Shaping a minibinder for a Kocuria lipoprotein

The surface our binder covers is made of a loop, one side of a helix and a few neighboring strand residues, with hydrophobic and charged side chains close together. It belongs to an LppP/LprE lipoprotein from Kocuria. Every structure and change in binding we discuss is computed, and none is measured at the bench.

Here is the target: MNRTQLRDSVIAGAAASALLLGTGTAAHAADVAPPQNQPSQSCSDLTGEEAVSVWGALVLSADDSTELLDHADTSGYDRCADLSWIVVPHGGTASSANSVMLFHHGIYKGTATAEPQAFVPQIERIDDGSISITYRYLEGDEPNAAPQGRAESTFTWNDASDSVDHEGEFPPTA

And here is the starting minibinder, 76 residues long: QGYRLRLRFRDGDRRVILELDDSFTEDQVRAVFNGLARIFPERAENILRVAEAYLNGAESLELEDDDVRLELRRAR

Co-folded model of the target and the binder:
Amino acid sequence: MNRTQLRDSVIAGAAASALLLGTGTAAHAADVAPPQNQPSQSCSDLTGEEAVSVWGALVLSADDSTELLDHADTSGYDRCADLSWIVVPHGGTASSANSVMLFHHGIYKGTATAEPQAFVPQIERIDDGSISITYRYLEGDEPNAAPQGRAESTFTWNDASDSVDHEGEFPPTA
Amino acid sequence: QGYRLRLRFRDGDRRVILELDDSFTEDQVRAVFNGLARIFPERAENILRVAEAYLNGAESLELEDDDVRLELRRAR
Repeated sequence: MNRTQLRDSVIAGAAASALLLGTGTAAHAADVAPPQNQPSQSCSDLTGEEAVSVWGALVLSADDSTELLDHADTSGYDRCADLSWIVVPHGGTASSANSVMLFHHGIYKGTATAEPQAFVPQIERIDDGSISITYRYLEGDEPNAAPQGRAESTFTWNDASDSVDHEGEFPPTA
Repeated sequence: QGYRLRLRFRDGDRRVILELDDSFTEDQVRAVFNGLARIFPERAENILRVAEAYLNGAESLELEDDDVRLELRRAR
């Protein structure tokens, strides 16, 4: 998997840096130094793990074990970013569905999709208020562990509507 | 269109902000506040009183000895 191509990219373990404006703006020290962990603005002080504890069970399906929340990936969470995320698995396999929780300044704003989507999505921060999500899906006879379909979406925080805007595609419905 | 609850309170140096809207069921609201009460056990009684006030339609609540406020806001 290749992080340099939107269709096939995977971002592994990268620390998120964010800017409020759109793509093309370089990351800068503001998201490192002045708020150092220490956002003193109107950001919620819940940690990512605490946010999962408060909201995560509402994201799981009725048949999902709450133990799945122990495997949530909070690495995309930033309590003072205009947009940040947490990935919640709905199962333990490579093809299991995942939900993406979205946050503004540590305030939960819902999930990126109404239904969980198969496979772990690749998520890349564009700037402080925007992320790119590449969903994977099975297109044909390929092995379940190697899906070839890609659907690319962009999610952007919108101050005017107090909500997250979506552009792009979701996986086709089976 | 609905109303939003924005809860703010302070626990030591921590300032917690969260939002609920009228799309959440009563059981979901209770689950959220129970989760919050587990994170802040010394404030649990006050947090759960805020939950009951919200479920009973209160627009605000100020608790003595705590900086807990419940604010209803119309959706924009």

The binder's second strand runs along the target loop at Ser44 and Asp45, while its first helix meets the target helix carrying Glu50, Val54, Trp55 and Leu58. Each design makes several substitutions in the best binder so far, which we call the incumbent.

We begin with R4Q+R14H+F40V. Binder Arg4 and Arg14 form salt bridges with the target's Asp162 and Glu50, respectively, and Phe40 rests against its Leu46. Taken as a set, these substitutions appear to strongly disfavor predicted binding. The binder docks differently, with His14 against target Asp45 and neither Gln4 nor Val40 keeping a partner. Losing both charge pairs is a plausible cause.

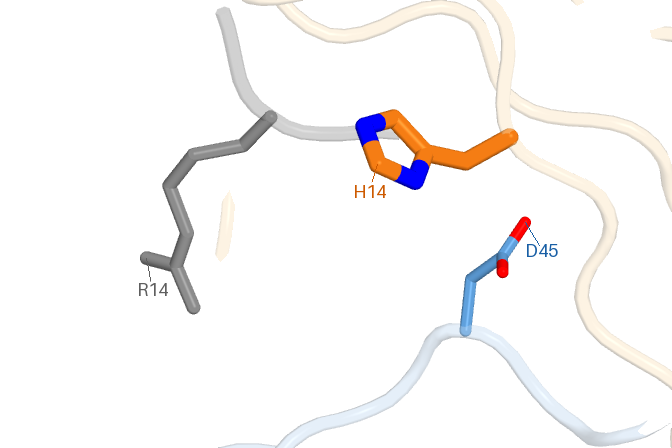
R14H beside target Asp45, with the old side chain gray, the new one orange and the target blue. These views use one predicted model apiece and draw its polar contacts as dashes; the text goes by what most predictions agree on, which may be fewer bonds.

Next comes L18D+Q28N+G35R+I39M. Binder Leu18, Gln28 and Ile39 lie against target Trp55, Leu58 and Glu50, while Gly35 grazes target Ser53 and Val54. Per the model, binding moves sharply downward. No reliable placement emerges, so we can only infer that a charge beside tryptophan, or a long arginine in place of glycine, fits poorly.

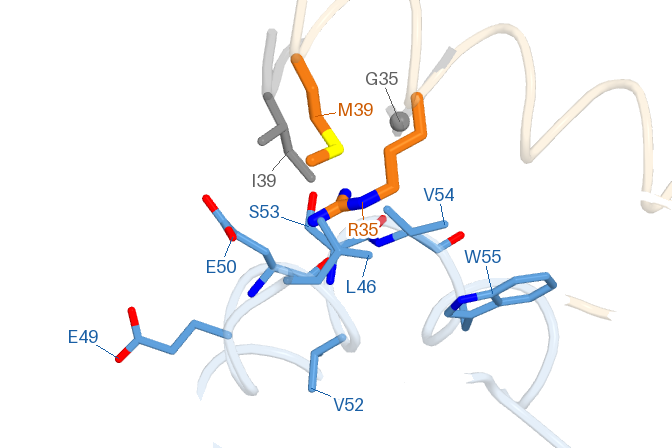
I39M and G35R near target Glu50, Ser53 and Val54.

In R4Y+Q28N+L36E, we replace the binder's arginine paired with target Asp162, its glutamine on target Leu58, and a leucine that just reaches target Val54. The prediction marks this as probably a much worse binder. Its position is uncertain, perhaps because tyrosine cannot form the salt bridge and glutamate brings charge to a hydrophobic site.

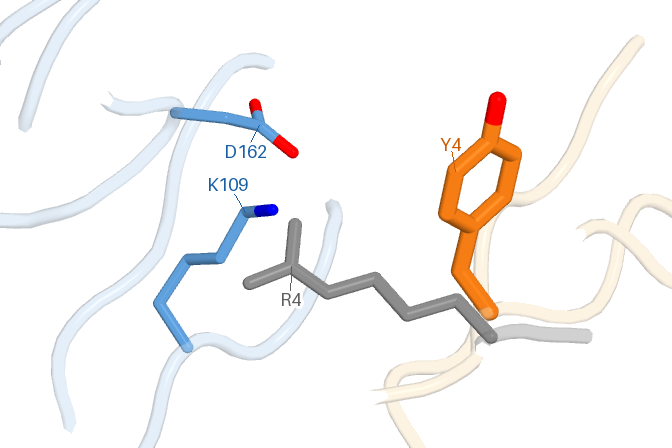
R4Y with target Lys109 and Asp162.

Now consider R14Q+L20Y+L36I. Binder Arg14 holds both target Glu50 and the Asp45 backbone, Leu20 leans on target Trp55, and Leu36 brushes target Val54. Following these substitutions, the binder is predicted to bind far more weakly. In a different orientation, Gln14, Tyr20 and Ile36 touch target Asp45, Trp55 and Val54. Those contacts may be a poor exchange for the arginine's salt bridge and hydrogen bond.

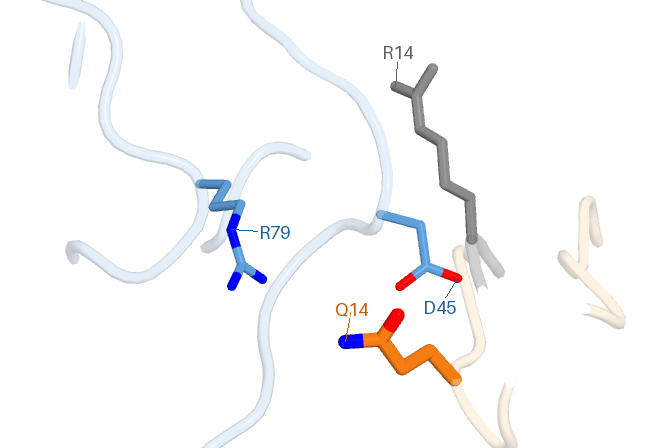
R14Q with target Asp45 and Arg79.

With V16L+I17T+Q28Y+F40I, we alter binder Val16 and Phe40, both on target Leu46, and Gln28, on target Leu58. Binder Ile17 touches target Ser42 and Ile107 and makes a backbone hydrogen bond to Ser44. Basically, this set pushes modelled binding steeply downward. The binder sits differently: Leu16 and Tyr28 keep their partners, and Tyr28 adds a hydrogen bond to target Trp55, but Thr17 and Ile40 disengage. Polar threonine may be a poor neighbor for target Ile107.

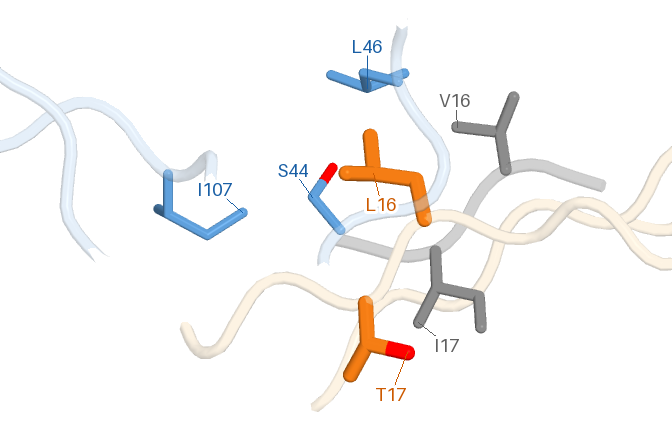
I17T and V16L with target Ser44, Leu46 and Ile107.

We turn to L36E+I39P+R76P. Binder Leu36 skims target Val54, Ile39 rests on target Glu50, and Arg76 has no lasting partner. Against the incumbent, the predicted advantage goes to the incumbent by a wide margin. The model cannot place this variant reliably. Proline may distort the first helix, and glutamate may disturb its hydrophobic packing.

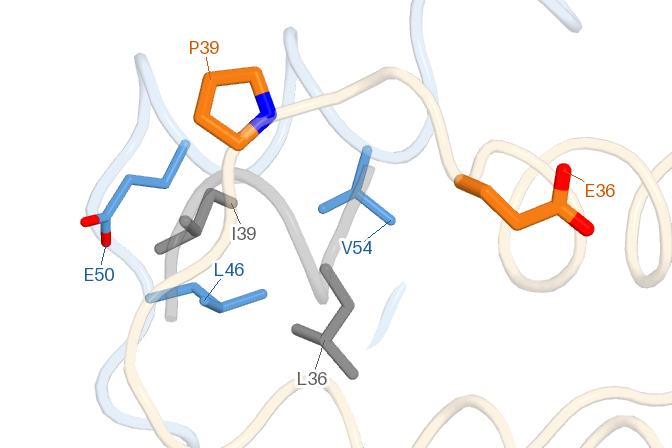
I39P and L36E near target Leu46, Glu50 and Val54.

R6F+E19L+V32Y changes binder Arg6, lightly touching target Ile107, and Glu19, which lies on that isoleucine and pairs with target Lys109. Binder Val32 nestles among target Val54, Trp55 and Leu58. Taken together, the substitutions appear to heavily disfavor binding in the model. No dependable complex results. Leucine cannot keep the salt bridge, and tyrosine is probably too bulky for the valine's place.

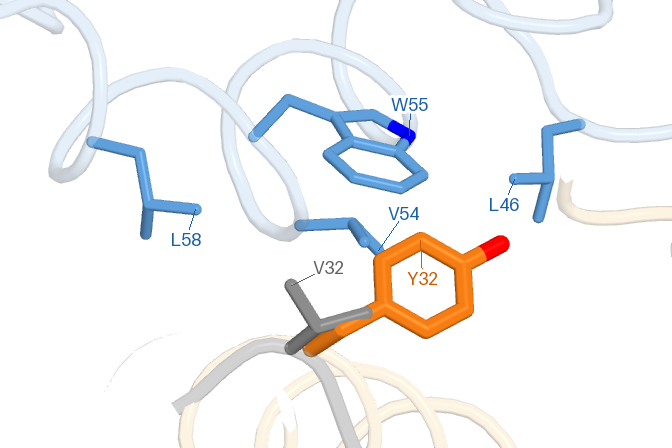
V32Y among target Leu46, Val54, Trp55 and Leu58.

E19Q+L20Y+F24H+V32L changes the binder's partner for target Lys109, along with Leu20, Phe24 and Val32, which gather around target Trp55. Per the model, binding falls far below the incumbent's. The binder adopts another orientation, where Gln19 and Tyr20 lose contact, His24 meets target Leu58, and Leu32 meets target Trp55 and Leu58. The missing charge and the rearranged hydrophobic cluster may both contribute.

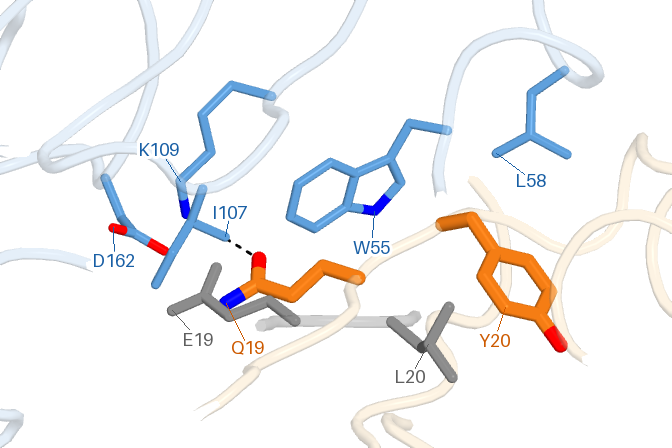
E19Q and L20Y with target Trp55, Ile107 and Lys109.

Next is I17V+D21P+I39V+N46A. Binder Ile17 contacts target Ser42, Ser44 and Ile107, and Ile39 contacts target Glu50, while binder Asp21 and Asn46 have no steady partners. The prediction reads as probably a better binder, and this becomes the incumbent, with all four substitutions carried forward.

Val17 keeps its hold on target Ser44 and Ile107, and Val39 stays on Glu50. The binder shifts, bringing its Ala31 onto target Leu58 but giving up the Arg4 salt bridge and the Leu20 contact with target Trp55. The smaller valines may let it settle more comfortably, although Pro21 or Ala46 could equally act through the fold.

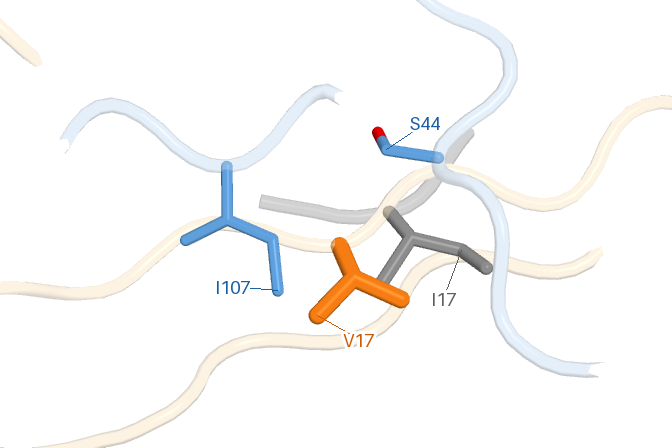
I17V with target Ser44 and Ile107.

From there we try R15V+E59D+E64Y+R73A. Of these binder residues, only Arg15 steadily engages the target, bonding to the Gln41 backbone and, through its own backbone, to Asp45. Following the substitutions, the binder is expected to bind about as strongly as before, so the incumbent stays. Val15 keeps the Asp45 bonds, which suggests that backbone matters more than side chain here. The binder shifts and its Asp59 pairs with target Arg3, without a net gain.

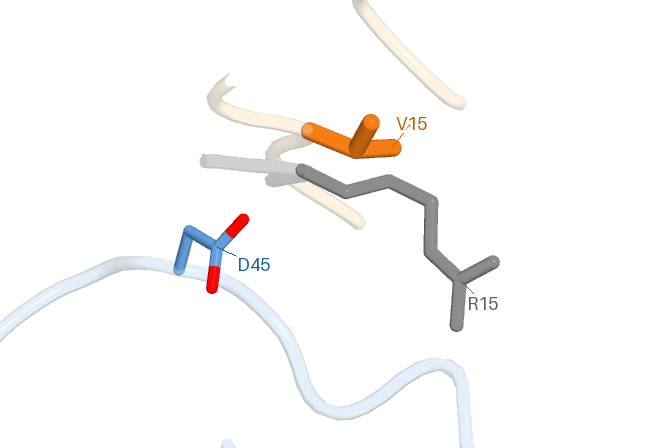
R15V beside target Asp45.

R15W+E19Q+E59S+R76D revisits binder Arg15 on the target loop and Glu19 on target Ile107 and Lys109, plus two residues without steady contacts. Basically, it pushes predicted binding downward. Trp15 keeps only part of the bonding to target Asp45, Gln19 offers target Lys109 a hydrogen bond in place of a salt bridge, and binder Val17 loses its contacts. The large ring and lost charge may pull the strand out of position.

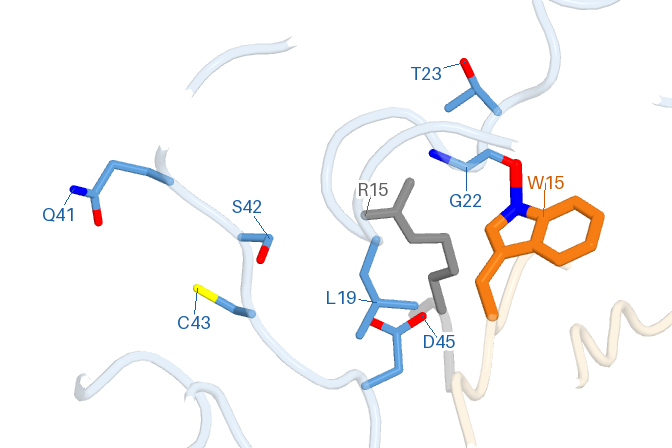
R15W near target Gln41, Ser42, Cys43 and Asp45.

In L18N+E52Q+E62Q, binder Leu18 starts against target Trp55, and neither glutamate has a regular partner. Between variant and incumbent, the computed advantage lies heavily with the incumbent. Asn18 touches target Trp55 and Ile107 and bonds to the Tyr108 backbone, but binder Val17 loses its bond to target Ser44. The glutamines make little or no contact. Satisfying the polar asparagine may draw the strand off its track.

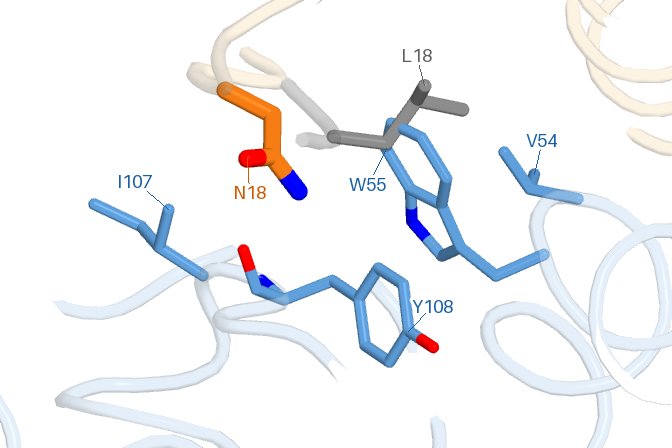
L18N with target Val54, Trp55, Ile107 and Tyr108.

L18I+L63I+A75L changes that same leucine on target Trp55, along with binder Leu63, which grazes target Asp8 and Ser9, and Ala75, which has no steady contact. As a group, they appear binding-neutral in the model, and we keep the incumbent. Ile18 still lies against target Trp55, though binder Ala31 leaves target Leu58. Position 18 seems to accept another shape if it stays hydrophobic and similar in size.

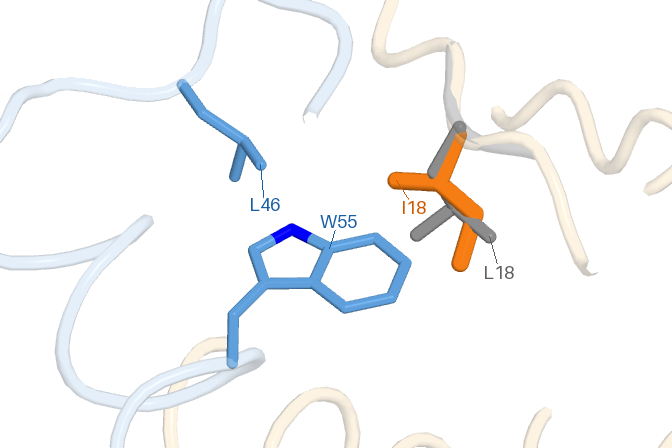
L18I with target Leu46 and Trp55.

Now take L61V+D65E+L70M, in the binder's third and fourth strands. Leu61 only brushes target Asp8, and the other two have no lasting contact. Per the model, binding moves upward, so all three are carried into a new incumbent.

None of the new side chains holds the target. The binder shifts, restoring its Arg4 to target Asp162 and its Leu20 to target Trp55, while Phe40 eases off target Leu46. Altered packing within the binder could be responsible, but direct contacts at the substituted positions do not explain the gain.

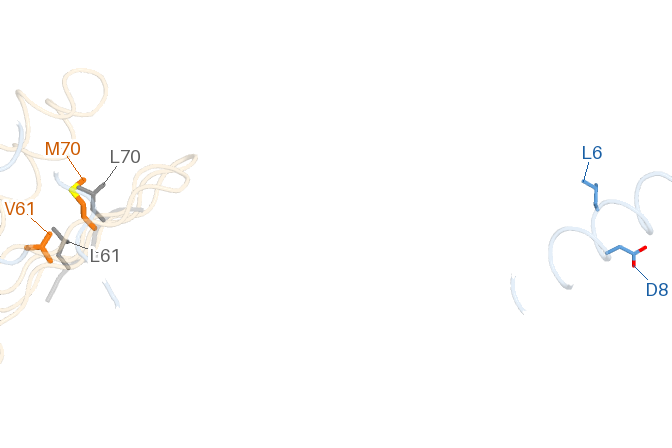
L61V and L70M with target Leu6 and Asp8.

We move to R4H+V16Y+V17W+Q28F. Binder Arg4 pairs with target Asp162, Val16 lies on target Asp45 and Leu46, Val17 engages target Ser44 and Ile107, and Gln28 meets target Leu58. The computed verdict is probably a far worse binder. No trustworthy docking emerges. Two large aromatics may keep the strand from approaching the target loop closely enough to bond.

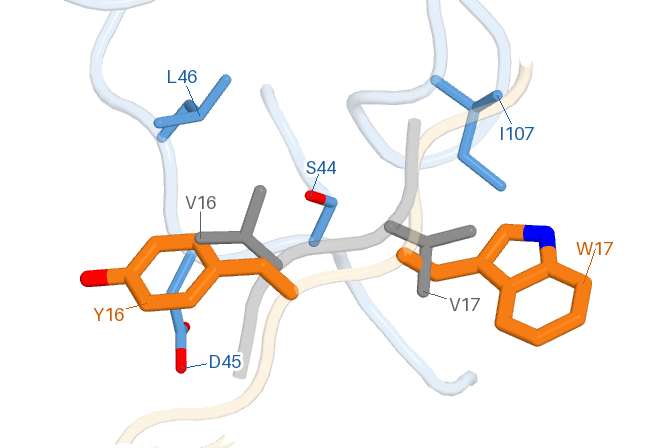
V17W and V16Y near target Ser44, Asp45, Leu46 and Ile107.

L18E+E19N+F40I replaces binder Leu18, now on target Val54 and Trp55, Glu19, on target Ile107 and Lys109, and Phe40, just within reach of target Leu46. Following these substitutions, predicted binding is much weaker. Glu18 and Asn19 make only glancing contact, Ile40 has no steady partner, and binder Arg14 and Val16 let go of target Asp45. Moving the acid one position along probably costs both hydrophobic packing and the salt bridge.

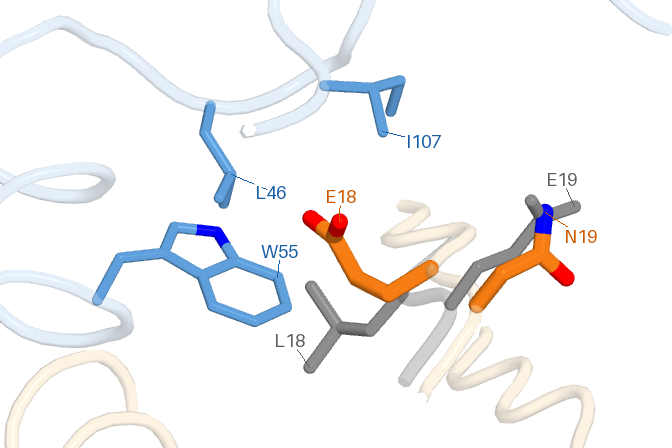
E19N and L18E with target Leu46, Trp55 and Ile107.

In R14F+R15Y+V32I+V39M, both binder arginines start out bonded to target Asp45. Arg14 and Val39 also engage target Glu50, and Val32 rests on target Trp55. Basically, the set drives expected binding far downward. Phe14 disengages and Tyr15 merely grazes target Asp45, while Ile32 moves to target Leu58 and Met39 touches target Glu50 and Ser53. Binder Val17 also loses its bond to target Ser44, so the strand seems to be peeling away.

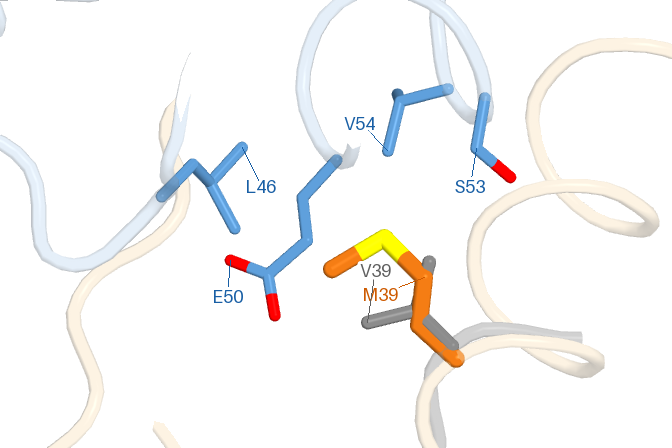
V39M with target Leu46, Glu50, Ser53 and Val54.

The best design overall therefore carries I17V+D21P+I39V+N46A+L61V+D65E+L70M. It is predicted to bind far better than the start, with a confidently modelled interface.

Its sequence is: QGYRLRLRFRDGDRRVVLELPDSFTEDQVRAVFNGLARVFPERAEAILRVAEAYLNGAESVELEEDDVRMELRRAR

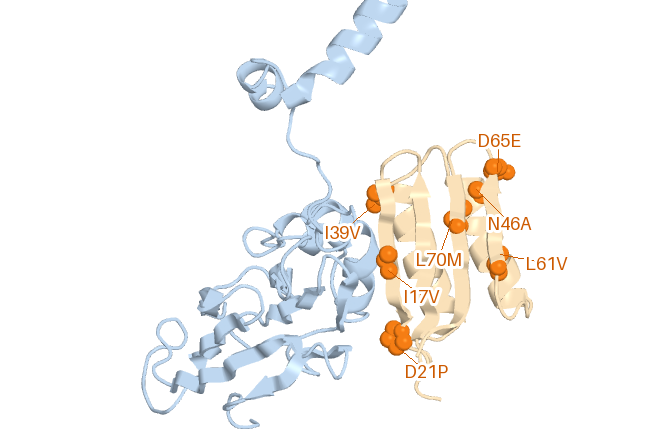
The whole final complex, with the target pale blue, the binder pale orange and the side chains that differ from the start as orange spheres.

So what does this target want? Because substitutions always come in groups, each preference is an inference. The predictions favor a binder strand held close to target Ser44 and Asp45 through the backbone at positions 15 and 17. Arginine or valine serves at 15, and valine suits 16 and 17, while designs with aromatics at these positions fare worse. They also favor complementary charges: binder Arg14 for target Glu50, Glu19 for target Lys109 and, less certainly, Arg4 for target Asp162.

Around target Trp55 and Leu58, the predictions favor a close hydrophobic fit from the binder: leucine or isoleucine at 18, with Leu20, Phe24, Ala31 and Val32, and Gln28 alongside. Valine suits binder position 39, against target Glu50. They argue against polar or acidic residues at 18, larger ones at 20 or 32, glutamate at 36, methionine or proline at 39, and removing the charge at 14 or 19. The predicted gains come from designs that preserve this chemistry while slightly trimming side chains or changing residues away from the main contacts.